The target is an argininosuccinate lyase C-terminal domain-containing protein from Citrus, possibly just one domain of it.

Target sequence: MDDSSASYIHLVHHLIEECLVFNMSKEECMEALSKHANIKPVITSTVWKELEKENKEFFEAYARKNAERATVMETRERIEKMLANSTTIRDTK

Starting nanobody, numbered sequentially along the chain: QVQLVESGGGLVQVGGSLRLSCVVSGSVSDRSIMGWYRQAPGKRREMVADIITEDNIVYAGSVKGRFTISRDNAKKTSYLQMNNVKPEDTGVYYCRLLTIGGYWGQGTQVTVSS

Folding the sequences together gives this model.
């Protein structure tokens, strides 16, 4: 893949916006773009940091909302485990 | 090559309502994250609201429950519905795309009178 620096930065910016749509953290975004788009994590981190610098209040609110989302997922995991125990009890019959 | 034009500002009485519009011209995708910011005299520019998707919106605490951000991707337009306005809502309101550059439009003045 042969990109000019400006074109490559625009691609990475766009892909980060897609990651934000899916409520991904910086670390999740770095991993996903590395695995699925062959983008070095340092490049993703650099563009992410520039976005944070220019959009500080957005990223602060985004991080807070992501923490709330993670808590909801933990609750769902606990419920799933409770149901698994109920299924195990049923299997004893 | 992207331009942002805010409109809909003006004088509004405390407790009243006002709807701001921002038309984006140029290349912008449906995935572009749009927002509204404001600056009161003598204060720093602050975030009011950002819309990631219609189901993923962030608001400043001072406006939550009173202001609503929305977008119409077909018209490349963002809206800020301001309800139950307070004197501290007075300022110049700017729309913005999430960008690595510091581009700001001209803004639209909102003045809340008592």

All structures and binding effects here are predicted by computer, and none has been measured.

Round 1 mutates the binder's CDR3 with G101R, and the variant scores below the starting design. G101 only grazes target E54. An arginine might seem a natural partner for that glutamate, but the variant has no reliably modelled pose, so the cause of the drop is unclear. The start remains the parent sequence.

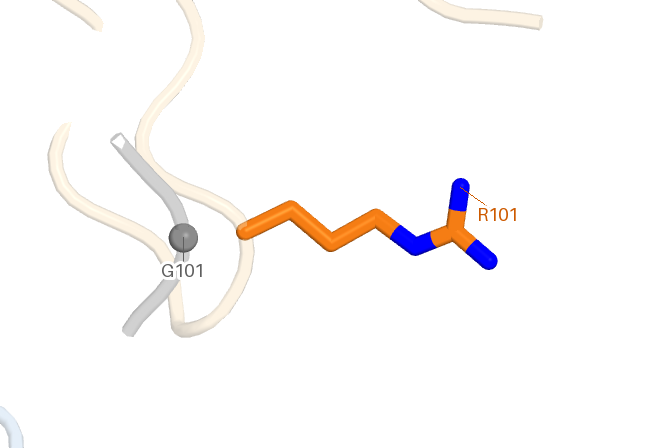
G101R overlaid on the parent's pose, with no target residue near enough to draw; close-ups show old side chains in gray, new ones in orange and target residues in blue. These views use one predicted model apiece and draw its polar contacts as dashes; the discussion ignores those that don't recur across predictions.

Round 2 pairs I33Y in CDR1 with V58N in CDR2, and the predicted effect is negative. In the parent, I33 packs against target L20 and F58 and makes a backbone hydrogen bond to target E17, while binder V58 rests on target F58 and A61. The variant's placement is uncertain. A bulky tyrosine or a polar asparagine could each disturb this hydrophobic patch, and neither is kept.

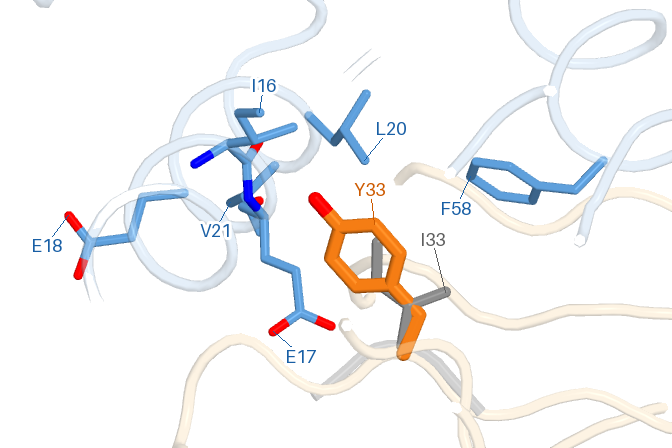
I33Y overlaid on the parent's pose, near target E17, L20, V21 and F58.

With R96E and T99H, both in CDR3, round 3 scores below the parent sequence. Both original residues brush target E54 and N55, and T99 also lies near target H13 and L51. A negative charge close to E54 could be unfavorable, but with two mutations and no dependable pose, that is a guess.

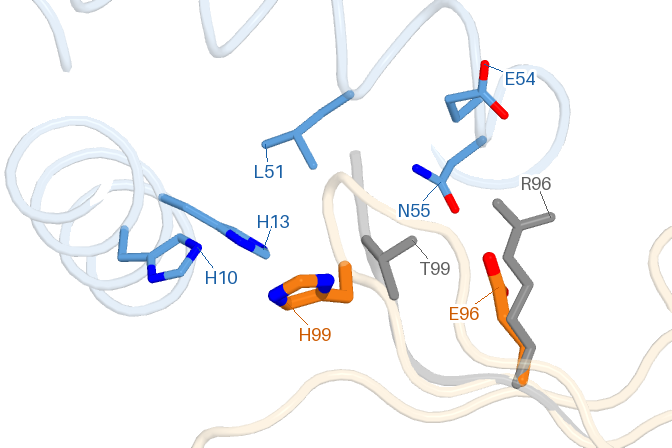
R96E and T99H overlaid on the parent's pose, near target H13, L51, E54 and N55.

Round 4 tries I33A alone, with a negative predicted effect. The model no longer settles on a pose. Alanine could still make the backbone bond to target E17, so the likelier loss is the branched side chain that covers target L20 and F58. I33 stays.

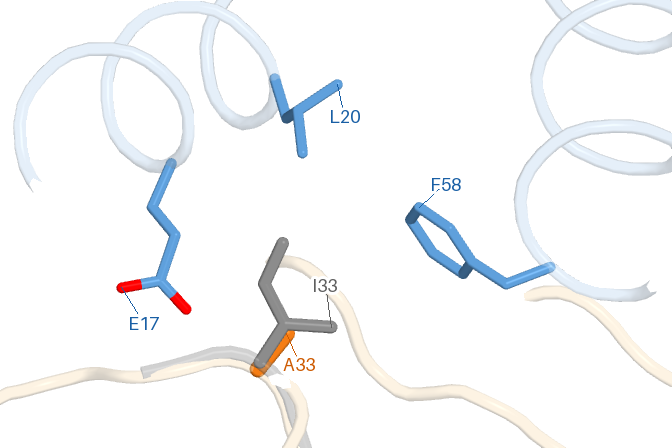
I33A overlaid on the parent's pose, beside target E17, L20 and F58.

T99S, in round 5, scores level with the parent sequence. Threonine only skims target H13, L51, E54 and N55, so its methyl group probably contributes little. The serine variant cannot be placed with confidence, and it is not adopted.

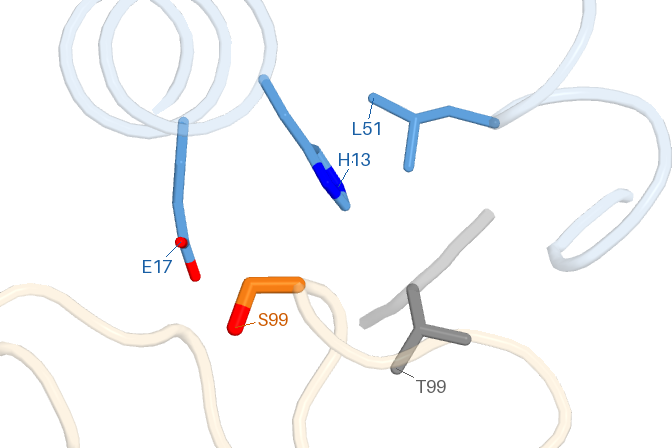
T99S with target H13, E17 and L51.

Round 6 combines I52D and I57T in CDR2 with R96Y in CDR3, and scores below the parent sequence. I52 sits against target V21, F58 and Y62, I57 bonds to target K65 through its backbone, and R96 is only at the fringe of the contact. Putting a charge on that hydrophobic surface makes I52D the natural suspect, though the mutations are not separated and no trustworthy pose emerges.

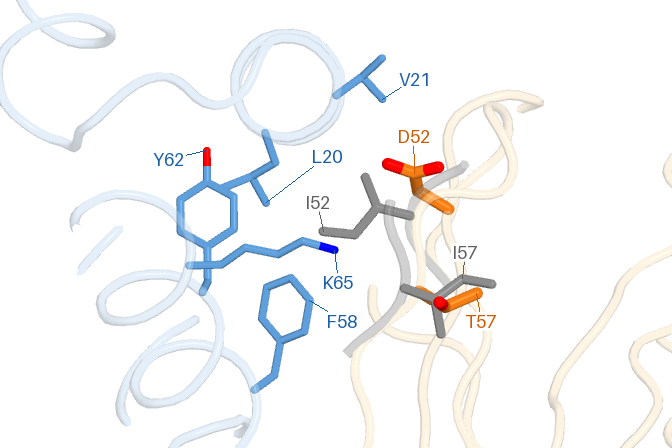
I52D and I57T overlaid on the parent's pose, near target L20, V21, F58, Y62 and K65.

Round 7 brings V58F and T99G, and the predicted effect is strongly positive. Where valine reached target F58 and A61, the binder's new phenylalanine extends to Y62 and K65 as well. An aromatic ring suits this mix of rings, a methyl group and lysine's long hydrocarbon stem. G99 replaces glancing contacts with a backbone hydrogen bond to target N55, and binder I52 picks up target L20. Either mutation may drive the gain, and both enter the parent sequence.

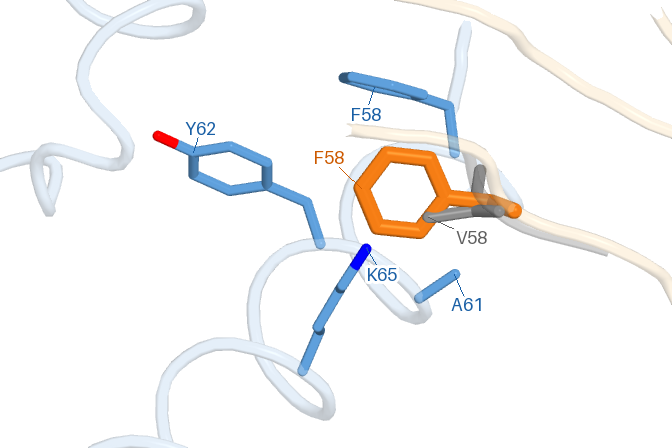
V58F against target F58, A61, Y62 and K65.

For D30S, F58L and G99S together, round 8 predicts essentially no change. Binder position 30 in CDR1 has no lasting contact either way, and L58 touches the same target residues as the phenylalanine. S99 gives up the bond to target N55 and just brushes H13 and E17. Binder R31, I52 and I100 also lose packing on target E18, L20 and E50, respectively. The contacts don't explain why these losses cost so little, and the parent is retained.

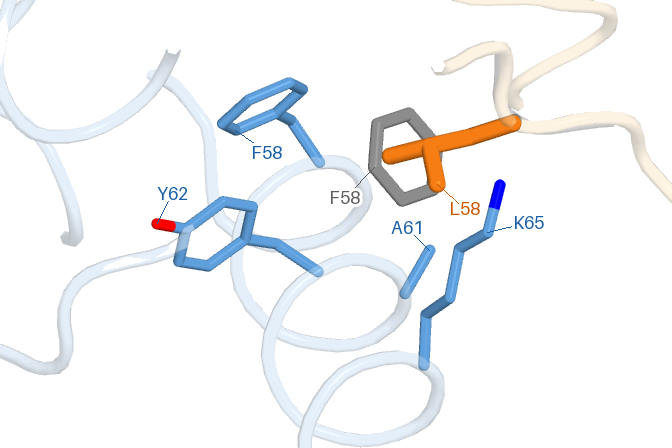
Binder F58L against target F58, A61, Y62 and K65.

In round 9, R31T and S32L in CDR1 plus L98R in CDR3 score far below the parent sequence. R31 forms a salt bridge with target E18, S32 is marginally in touch with target E17, and L98 nestles among target L51, N55, F58 and F59. The variant has no convincing pose. Threonine cannot keep the salt bridge, and arginine brings a charge into a largely nonpolar spot, so either could be responsible.

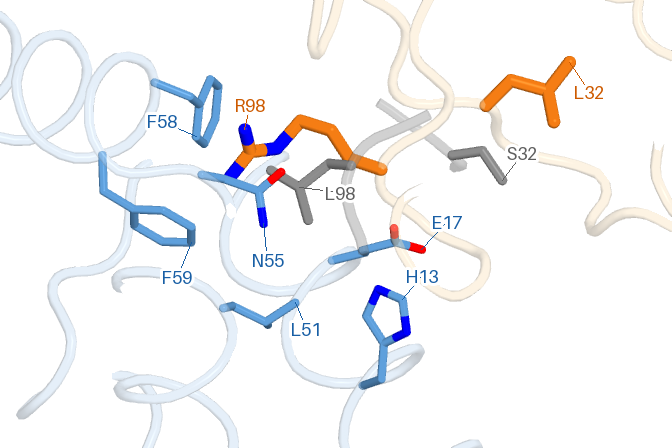
L98R and S32L overlaid on the parent's pose, near target E17, L51, N55, F58 and F59.

Round 10 makes the single mutation L98H, which scores far above the parent sequence. Histidine gives up leucine's broader hydrophobic contacts, instead packing on target N55 and hydrogen bonding to it. Binder N56 and R96 gain hydrogen bonds to the target backbone at V21 and E54, while I33 leaves target L20 and I52 leaves V21 and Y62. A compact polar ring seems to let the binder settle differently, trading some packing for hydrogen bonds. H98 is carried forward.

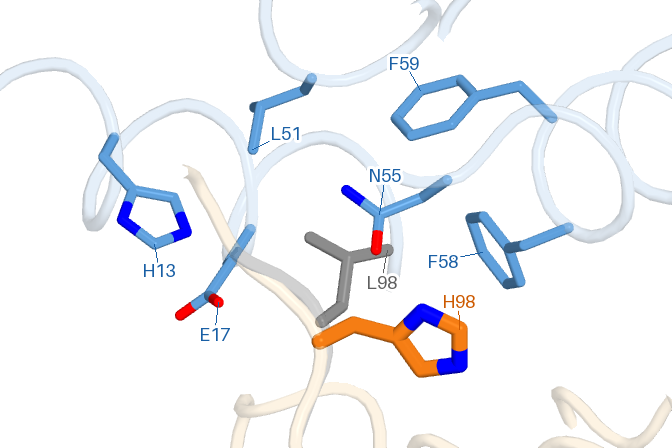
L98H among target H13, E17, L51, N55, F58 and F59.

The predicted effect of M34I, D50S and I100L in round 11 is positive. Binder position 34 in CDR1 makes no steady contact before or after. S50 in CDR2 touches target F58 as the aspartate did, but without placing a charge beside the ring. L100 in CDR3 keeps isoleucine's contacts with target E50 and L51 and adds H13 and V47, suggesting a better-fitting shape.

Binder M47 and H98 also gain packing on target F58. H98 loses its hydrogen bond to N55, so that bond alone is unlikely to explain histidine's value. All three mutations join the parent sequence, with the credit shared.

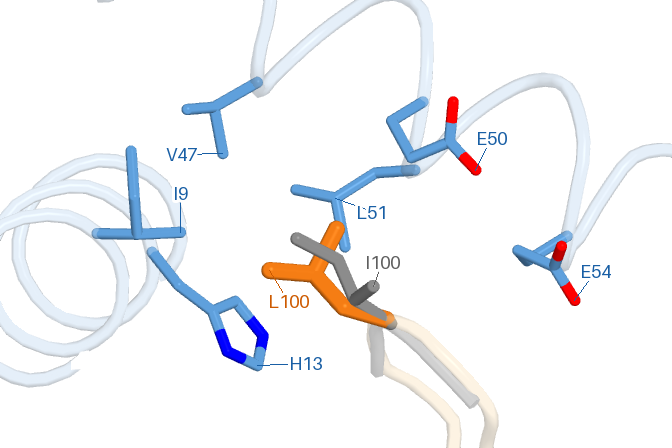
I100L among target I9, H13, V47, E50, L51 and E54.

Round 12 tests binder F58L by itself, and it scores far below the parent sequence. The phenylalanine spans target F58, A61, Y62 and K65, whereas the leucine variant has no reliable pose. Leucine was tolerated in round 8, with different companion mutations and an earlier parent, so the need for the ring appears to depend on context. Here the phenylalanine stays.

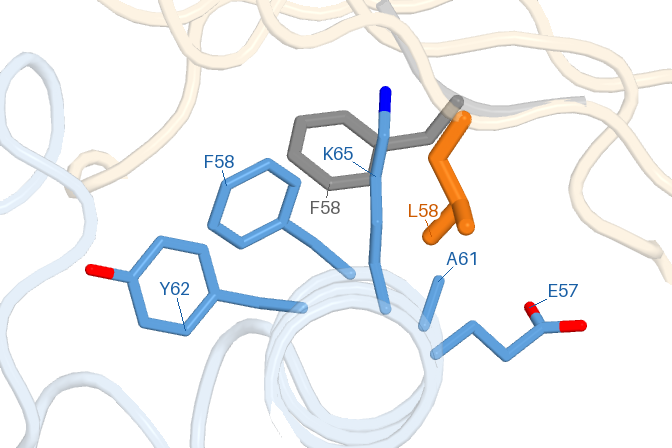
Binder F58L overlaid on the parent's pose, near target E57, F58, A61, Y62 and K65.

S50M with H98L, in round 13, has a strongly negative predicted effect. M50 still touches target F58, and L98 adds target F59 to histidine's contacts with N55 and F58. The older packing returns, with I33 on target L20 and I52 on V21 and Y62. Meanwhile I52 leaves L20, binder T53 leaves V21, and N56 loses its bond to the V21 backbone. This largely reverses round 10, which implicates H98L, although the bulkier methionine may contribute.

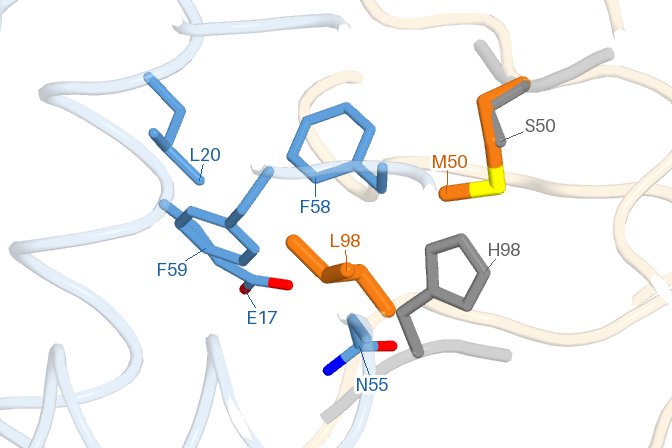
H98L and S50M with target E17, L20, N55, F58 and F59.

Round 14 changes only CDR2, with T53M, and scores well below the parent sequence. Both side chains lie against target V21. With methionine, however, binder N56 loses its packing and hydrogen bond there and bonds to target K65, while L100 loses target V47. Binder I52 regains V21, evidently without compensating. The longer side chain may displace N56, and T53 is kept.

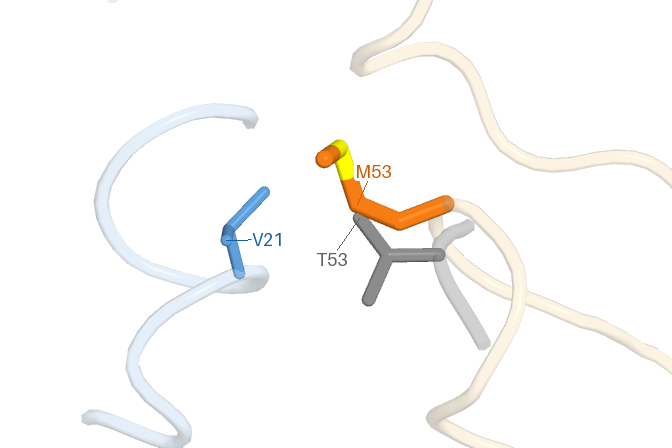
T53M beside target V21.

In round 15, I33L and G101L give a large negative predicted effect. L33 contacts target F58 as isoleucine does, and L101 makes no stable contact where glycine grazed target E54. The losses are elsewhere: binder M47's backbone bond to target E57, R96's bond to N55 and H98's packing on F58. A changed shape at position 33 or a less flexible CDR3 could shift the binder, but the two cannot be told apart.

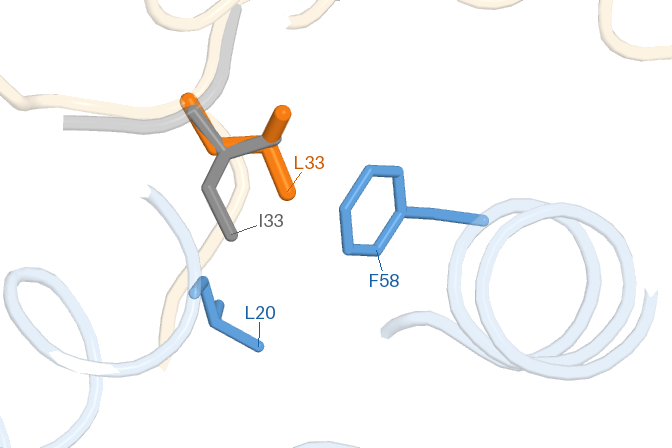
I33L beside target L20 and F58.

Round 16 introduces S50D and F58N into the binder, and the pair scores far below the parent sequence. D50 still touches target F58, but N58 keeps only A61 of the phenylalanine's broad footprint. Binder M47 loses its bond to target E57 and its packing on F58, and N56 stops packing on V21 as I52 moves onto it. Aspartate was present in earlier parents, so losing the ring is the likelier main cause, though this round does not isolate it.

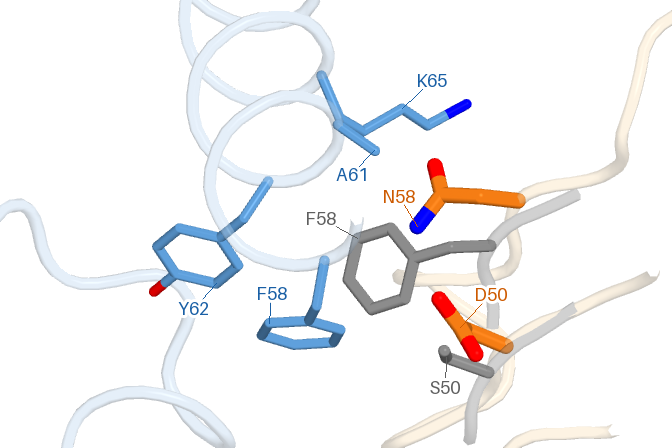
Binder F58N and S50D with target F58, A61, Y62 and K65.

The best design is the one from round 11, carrying M34I, D50S, V58F, L98H, T99G and I100L. It scores far above the start, and its interface is modelled with confidence.

Final sequence: QVQLVESGGGLVQVGGSLRLSCVVSGSVSDRSIIGWYRQAPGKRREMVASIITEDNIFYAGSVKGRFTISRDNAKKTSYLQMNNVKPEDTGVYYCRLHGLGGYWGQGTQVTVSS

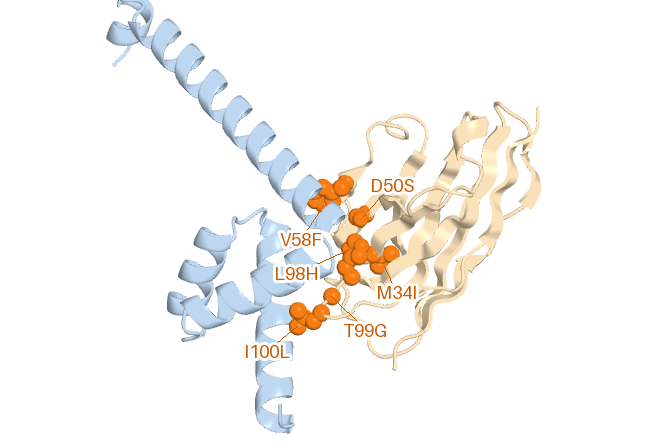
The final complex, with the target in pale blue, the binder in pale orange and the side chains that differ from the start as orange spheres.

The predictions favor a binder that surrounds target F58, here with I33, framework M47, S50, I52, H98 and its own F58. They prefer an aromatic ring at binder position 58, reaching target A61, Y62 and K65, and branched hydrophobic side chains at 33 and 52. At position 98, histidine beats leucine, apparently by supporting a pose in which N56 bonds to the target V21 backbone and R96 to E54. A short threonine at 53 fits that arrangement.

Around this core, the favored design has R31 salt-bridged to target E18, backbone bonds from M47, I57 and G99 to target E57, K65 and N55, and L100 against target H13, V47, E50 and L51. S50, G99 and L100 arrived in groups, so their individual value is less certain.

The clearest things to avoid, each predicted to hurt on its own, are alanine at binder position 33, methionine at 53, arginine at 101 and, in the final design, leucine at 58. Combined mutations also caution against charges at 52 or 98 and asparagine at 58. Extra hydrophobic bulk is not automatically favored, since a mutation can keep its own contacts while costing hydrogen bonds elsewhere in the interface.